Client: How does an antibody grip a mostly helical patch where acidic and basic side chains sit close together, with hydrophobic ones among them? That is the problem on this thioredoxin family protein from Prochlorococcus.

The target sequence is: MNSEVLILYSRKGCCLCQTLEKKLSRICLDNLNPSIELTIVDIDSKTVSLDIQMKYTNEVPVIVLDSTRLLKKIELPRVSPRLKEDMLLSWIQKNLNILYKKV

The starting antibody Fv is: VH: EVKLVESEGGLVQPGSSMKFSCTASGFTFSNRWMAWVRQVPGKGLEWVANIYPSGSTTDYLDSLKSRFIISRDNAKNILYLQMSSLKSEDTATYYCARSGGYRGMGYWGQGTTLTVSS VL: DIVMTQSQKFMSTSVGDRVSVTCKASQNIDDDLAWYQQKPGQSPKALIYSASRRYSGVPDRFTGSGSGTDFTLTINNVQSEDLAYFCQQLSSDSYTFGGGTKLEIK

This is the structural model for those sequences.
Amino acid sequence: MNSEVLILYSRKGCCLCQTLEKKLSRICLDNLNPSIELTIVDIDSKTVSLDIQMKYTNEVPVIVLDSTRLLKKIELPRVSPRLKEDMLLSWIQKNLNILYKKV
Amino acid sequence: EVKLVESEGGLVQPGSSMKFSCTASGFTFSNRWMAWVRQVPGKGLEWVANIYPSGSTTDYLDSLKSRFIISRDNAKNILYLQMSSLKSEDTATYYCARSGGYRGMGYWGQGTTLTVSS
Amino acid sequence: DIVMTQSQKFMSTSVGDRVSVTCKASQNIDDDLAWYQQKPGQSPKALIYSASRRYSGVPDRFTGSGSGTDFTLTINNVQSEDLAYFCQQLSSDSYTFGGGTKLEIK
């Protein structure tokens, strides 16, 4: 039961979103502490609330941590989709360390 | 346990279409990227296509991208390969695989055979 | 595309021997290489990733080495049966395989 989720808000036809999805798919597994699961959400899906659509429609790609341990959703800083995968893994781990350290 | 089960193969004529499915169980299908790999009898392995968790992001072997479509149904845990304008060189065993990124393809289906013959 | 070459298509050997299967990349792929074993009539089985790391449950008689463009799978104590071994590069989005090396066991 992994309750820690990284959400990638994305849009069909968004090249930067596709690039980041590929990289996150390669690294968002057991290599992180805590371990997290990746979920890709199409910002234009009817299942996405109007509030989220209005917030992110011109901002995708956006990475959000949905944490049961912290009981909140936390938007992560924007990251270049061109960042190399090992540097992206390090960047995510750094953000997780900061967020979970305060709790 | 991770299981990948391809649909039944077949014999078709050149120019025909065929669709394979692969049913996944034992893992969270919707957050894993998946692949198709084929093997011509007596020859090596050839990567065909990748599909990423969203279903919208894909990669194809360049020579196949005009005729093959990879897709997925995350609600049903099914991976698909739609093949059109089939040629005799498409005769092969097709494998469904779960990709582990840099760790390669750790889980494979049993394979399903397509024969394209006049 | 990155071309993966396994120059030896067939290798004769005997049970208990030590053999080395080679794989060469057309450009530097660092250590982004996997090795697979395939038995007749079966699906491929992953042996090695990151050039030298064994998958869980893979016996230590399988050893991977190399980086850059030249890679080797060393098999100690060869077992009886016809087996094929394939390398795969994972450095680019095309994920190409080598042509394979089949061991012919005397």

Consultant: It has to suit each charge without upsetting the neighbours. Target Glu21, Lys22 and Arg26 lie along a helical stretch facing the antibody, with Glu85 also within reach. The structures and every rise or fall in binding here come from computation, with no measurement to confirm them. Numbering is sequential along each chain, with HC for heavy and LC for light, and each mutant is built on and compared with the running best.

Client: What happens with HC Trp33Asn, Ser56Gly and Thr57Asp?

Consultant: Predicted affinity falls sharply. HC Trp33 lies against target Arg26, Ser56 only grazes the target, and Thr57 hydrogen-bonds to target Glu21. The mutant has no reliable placement, so its contacts are unknown. Removing a broad ring and putting an acid beside Glu21 could both hurt.

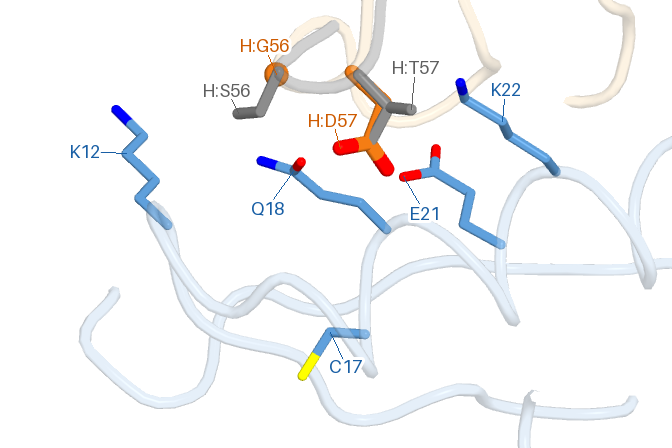
HC Thr57Asp and Ser56Gly are overlaid on the earlier pose near target Gln18, Glu21 and Lys22, with old side chains gray, new ones orange and target residues blue. Each close-up shows one of several predicted models, with close polar atoms joined by dashes; only those that persist from model to model count as bonds in the text.

Client: And HC Pro53Lys with Ser54Lys?

Consultant: A large predicted loss. HC Pro53 rests against target Glu21 and Ser25, while Ser54 hydrogen-bonds to Glu21 through both backbone and side chain and touches target Ile40. Lysines might seem natural partners for a glutamate, but no dependable pose emerges. They may be too long for this close-fitting turn.

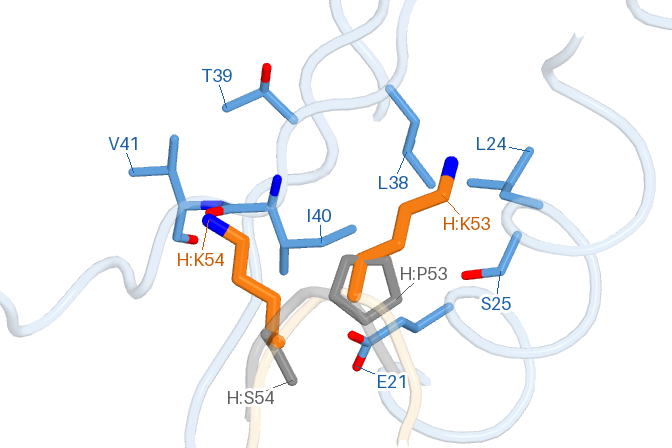
HC Pro53Lys and Ser54Lys are overlaid on the earlier pose beside target Glu21, Ser25 and Ile40.

Client: What about HC Thr57Ser with LC Asp93Asn and Tyr95Gln?

Consultant: Predicted affinity falls, and the binding position becomes uncertain. LC Asp93 forms salt bridges with target Lys22 and Arg26, which a neutral asparagine cannot. That is a plausible cause, though the mutant also trims a methyl from HC Thr57 and replaces LC Tyr95, a hydrogen-bond partner of Arg26.

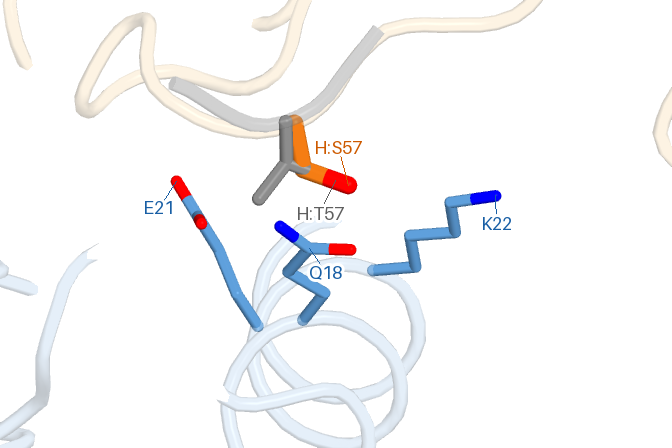
HC Thr57Ser is overlaid on the earlier pose near target Gln18, Glu21 and Lys22.

Client: How does HC Arg32Gln with Ser54Ile fare?

Consultant: The predicted loss is steep. HC Arg32 has no lasting contact in the starting design, whereas isoleucine removes the hydroxyl that HC Ser54 offers target Glu21. I suspect the latter, but the swaps come together and the resulting pose is unresolved.

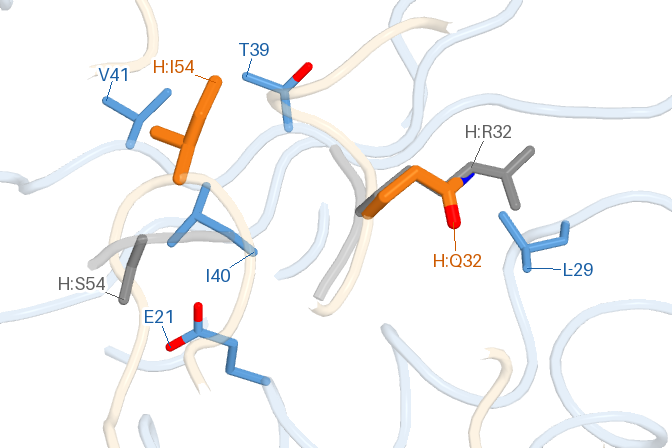
HC Ser54Ile and Arg32Gln are overlaid on the earlier pose with target Glu21, Leu29 and Ile40.

Client: What does LC Tyr55Phe do?

Consultant: Predicted affinity is essentially unchanged, and the swap is not kept. Neither ring engages the target. Elsewhere, HC Tyr102 loses its hold on target Glu85 and HC Arg103 its hydrogen bond to target Asn31, which suggests that those contacts are loosely held.

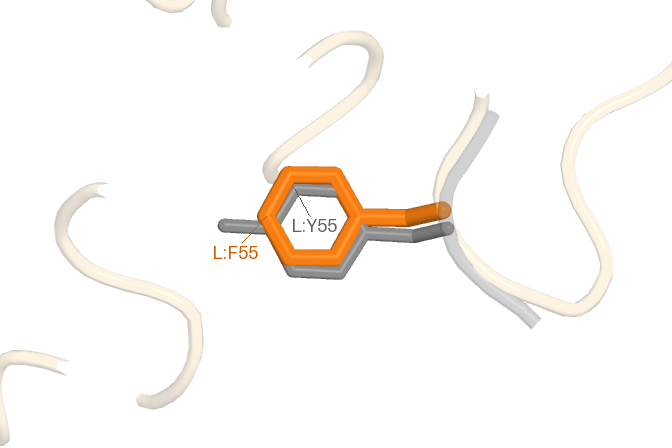
LC Tyr55Phe is shown with no target residue near enough to draw.

Client: Take HC Asn31Arg and Thr57Lys with LC Asp93Glu.

Consultant: Predicted affinity drops far, leaving no trustworthy pose. HC Asn31 brushes target Glu37 and Leu38, and arginine needs much more room. Lysine at HC 57 brings a positive charge near target Lys22, while glutamate at LC 93 keeps the charge but lengthens its reach. Any of these could contribute.

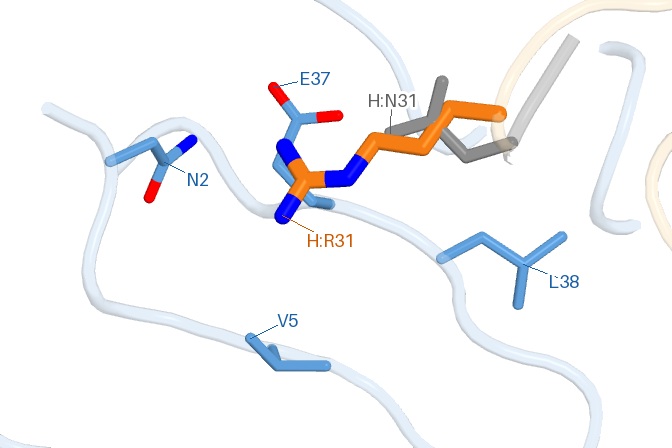
HC Asn31Arg is overlaid on the earlier pose near target Glu37 and Leu38.

Client: And HC Arg32Leu, Pro53Tyr and Asp59Glu?

Consultant: That brings a heavy predicted loss, with no settled placement. Tyrosine may crowd the spot where HC Pro53 meets target Glu21 and Ser25. HC Asp59 forms a salt bridge with target Lys22, and a longer acid might misalign it. The part played by HC Arg32Leu cannot be separated out.

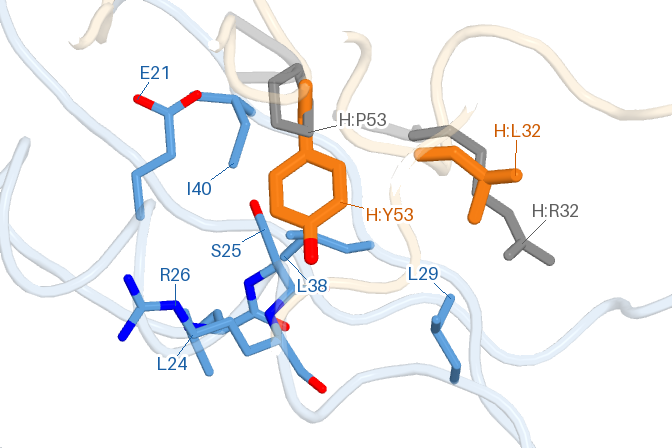
HC Pro53Tyr and Arg32Leu are overlaid on the earlier pose with target Glu21, Ser25 and Leu29.

Client: What comes of HC Tyr102His?

Consultant: Predicted affinity rises, and this becomes the running best. Like the tyrosine, histidine hydrogen-bonds to target Glu85 and rests against it. The smaller ring may fit more comfortably, but such similar contacts do not explain the difference.

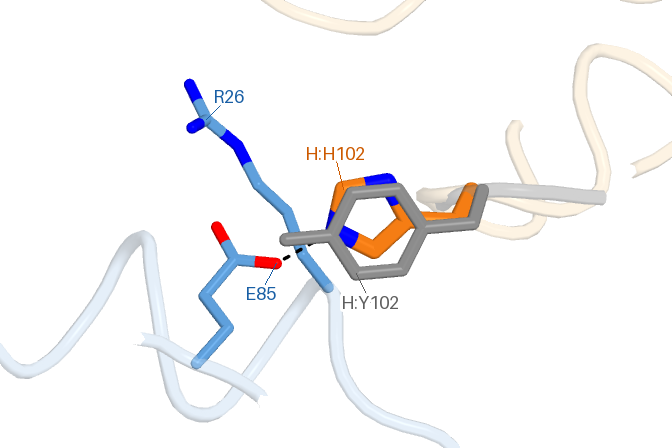
HC Tyr102His is shown with target Arg26 and Glu85.

Client: Then HC His102Phe with LC Ser94Thr?

Consultant: A predicted loss, so the histidine stays. Phenylalanine cannot make the side-chain hydrogen bond to target Glu85 and settles against target Ile27 instead. That may be a poor trade in this setting. LC 94 has no steady contact as serine or threonine, though an indirect effect remains possible.

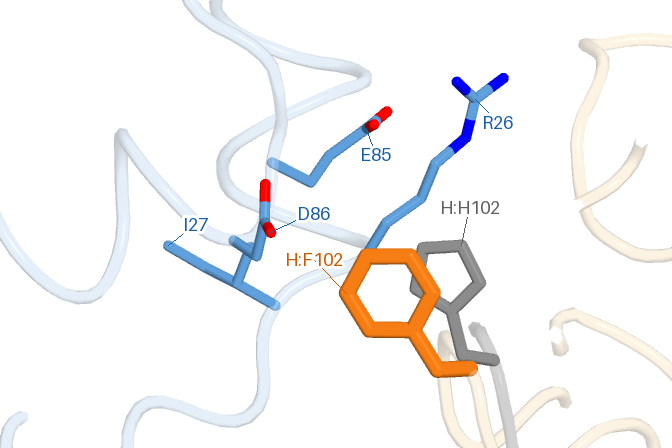
HC His102Phe is shown with target Arg26, Ile27, Glu85 and Asp86.

Client: How about HC Asn31Tyr with Tyr52Phe?

Consultant: Predicted affinity falls a long way. In the running best, HC Tyr52 lies across target Glu21, Lys22 and Ser25 and hydrogen-bonds to Arg26. Phenylalanine lacks its hydroxyl, while tyrosine at HC 31 adds bulk near target Glu37 and Leu38. The mutant's pose is too uncertain to tell which matters.

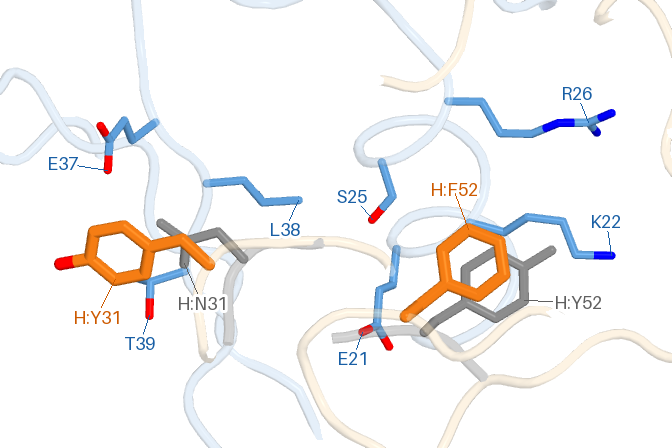
HC Tyr52Phe and Asn31Tyr are shown with target Glu21, Lys22, Arg26, Glu37 and Leu38.

Client: What of HC Tyr52Asn, Ser54Thr and Asp59Glu?

Consultant: The predicted loss is large, and no clear binding position emerges. Asparagine gives up the ring covering the helix, threonine adds a methyl beside target Glu21, and glutamate lengthens the partner of target Lys22. Similar chemistry may not be enough where the geometry is tight.

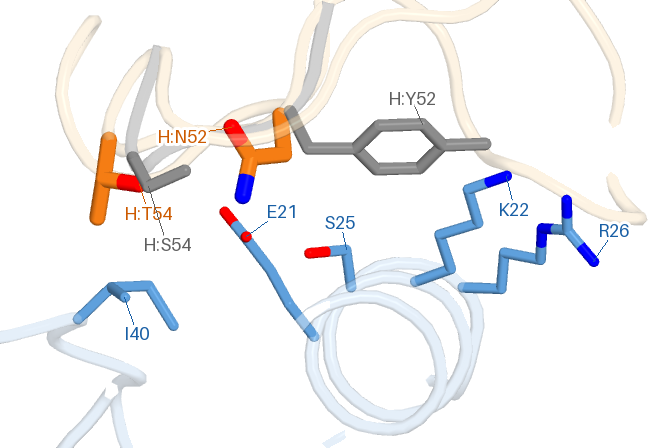
HC Tyr52Asn and Ser54Thr are overlaid on the earlier pose near target Glu21, Lys22, Ser25 and Ile40.

Client: And HC Arg103Leu?

Consultant: Predicted affinity plunges. The arginine only skims target Cys28 and Asn31, and leucine makes no steady contact. HC Pro53 also shifts from target Ile40 toward Ser25. These small changes hardly account for the result, although the positive charge may help near the target's acidic residues.

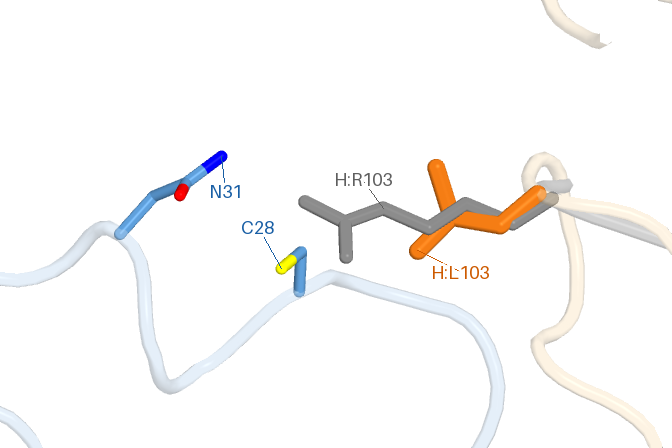
HC Arg103Leu is shown with target Cys28 and Asn31.

Client: What does HC Thr57Lys do alone?

Consultant: It causes a large predicted loss. The threonine touches target Gln18 and Lys22 and hydrogen-bonds to Glu21, whereas the lysine mutant has no credible pose. Repulsion from Lys22 may outweigh attraction to Glu21. This swap could also be enough to explain the earlier mutant that contained it.

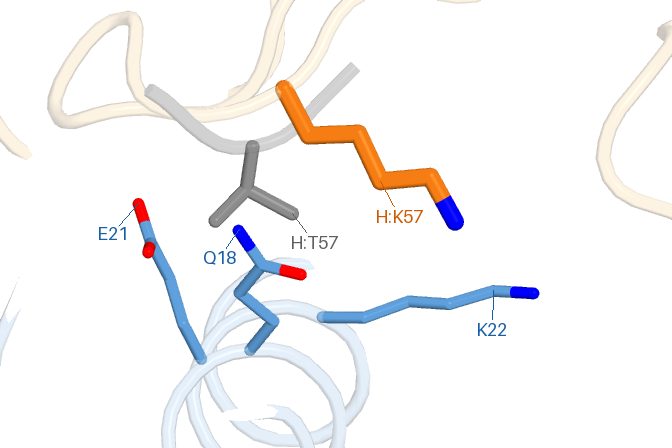
HC Thr57Lys is shown with target Gln18, Glu21 and Lys22.

Client: What about HC Gly101Gln with LC Tyr95Glu?

Consultant: A predicted gain, and both swaps enter the running best. HC 101 goes from brushing target Arg26 to brushing Cys28, and LC 95 gives up its hydrogen bond to Arg26. HC Arg32 gains a salt bridge with target Asp30, HC Tyr52 shifts from target Ser25 toward Arg26, and HC His102 lets go of target Glu85. The benefit may come from this resettling, but neither swap can be credited alone.

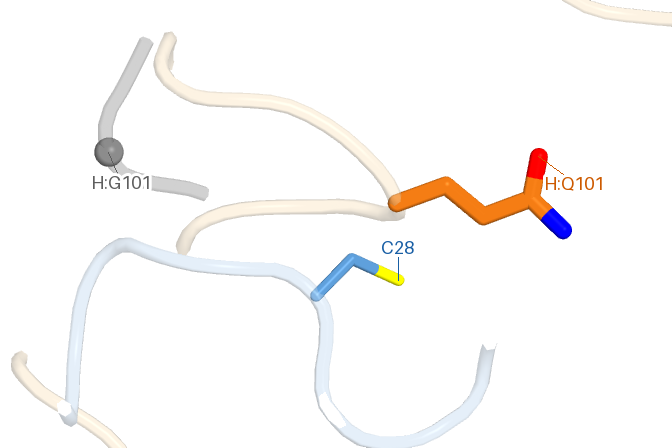
HC Gly101Gln is shown near target Cys28, with the old binder overlaid on the new pose.

Client: How do HC Thr57Leu, His102Phe and Met105Leu turn out?

Consultant: Predicted affinity goes up, and all three are carried forward. HC Leu57 forgoes the hydrogen bond to target Glu21 but lies against Gln18, Glu21 and Lys22, plausibly along their carbon stems. HC Phe102 nestles against target Ile27, Glu85 and Asp86, with a hydrogen bond between its backbone and that of Arg26. Unlike in the earlier phenylalanine mutant, the histidine it replaces has no steady contact to lose, which may explain the contrast.

HC 105 stays off the target either way. Elsewhere, HC Thr28 meets target Asp30, HC Asn31 hydrogen-bonds to the backbone of target Ile36, and HC Tyr52 releases Arg26. The credit belongs to the combination.

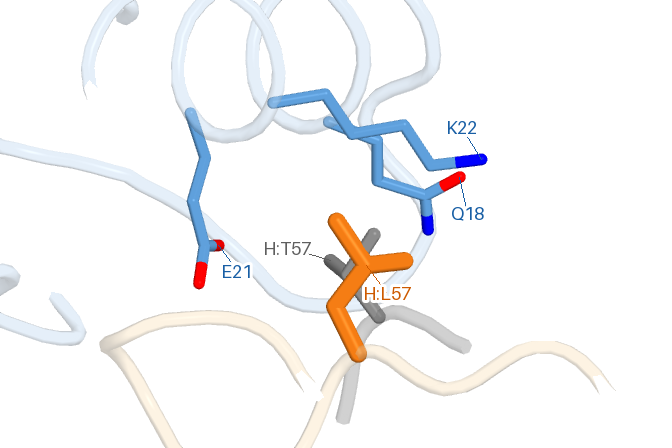
HC Thr57Leu is shown with target Gln18, Glu21 and Lys22.

Client: And HC Gly100Asp?

Consultant: Predicted affinity falls steeply, with no stable placement. The glycine only grazes target Cys28, so lost contact explains little. The loop may need its flexibility, or have no room for a charged side chain.

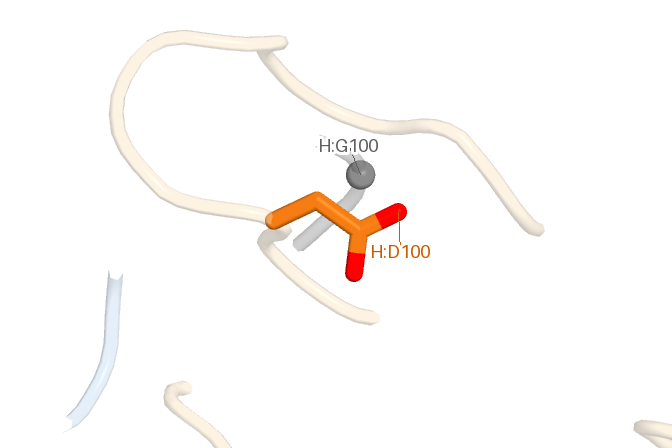
HC Gly100Asp is overlaid on the earlier pose, with no target residue near enough to draw.

Client: Which design comes out best overall?

Consultant: The one that differs from the start by HC Thr57Leu, Gly101Gln, Tyr102Phe and Met105Leu, plus LC Tyr95Glu. Its predicted gain over the start is large, and its interface is modelled with confidence.

Its sequence is: VH: EVKLVESEGGLVQPGSSMKFSCTASGFTFSNRWMAWVRQVPGKGLEWVANIYPSGSLTDYLDSLKSRFIISRDNAKNILYLQMSSLKSEDTATYYCARSGQFRGLGYWGQGTTLTVSS VL: DIVMTQSQKFMSTSVGDRVSVTCKASQNIDDDLAWYQQKPGQSPKALIYSASRRYSGVPDRFTGSGSGTDFTLTINNVQSEDLAYFCQQLSSDSETFGGGTKLEIK

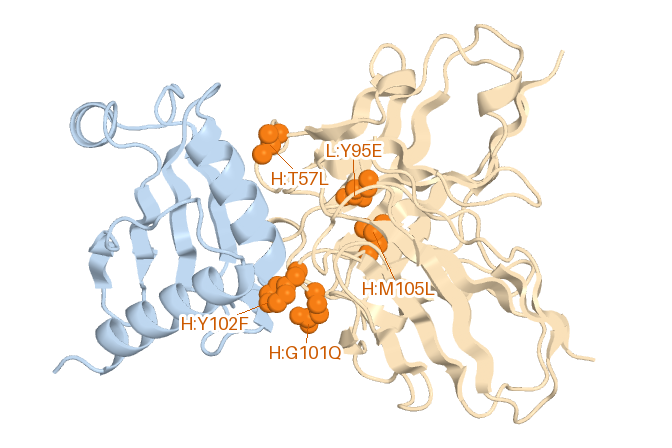
The whole final complex is shown with the target pale blue, the binder pale orange and side chains that differ from the start as orange spheres.

Client: So what does this target want from a binder?

Consultant: The predictions favor a close fit along its helix: compact HC Pro53 and hydrogen-bonding Ser54 at target Glu21, the rings of HC Trp33 and Tyr52 spanning Glu21 to Arg26, and the short acids HC Asp59 and LC Asp93 at Lys22. At HC 57 they favor an uncharged side chain, with leucine in the best combination.

Further along, they favor HC Asn31 bonding to the backbone of target Ile36 and Leu38, HC Arg32 pairing with target Asp30, and a ring at HC 102, its best identity depending on the surrounding swaps. HC Arg103 is worth keeping, and in the best design it forms a salt bridge with target Glu85 despite lying near the like charge of Arg26.

The clearest things to avoid, each a large predicted loss alone, are lysine at HC 57, aspartate at HC 100 and leucine at HC 103. Extra bulk at HC 31, 53 or 54 and longer acids facing target Lys22 also look unfavorable, though that evidence comes only from combined swaps.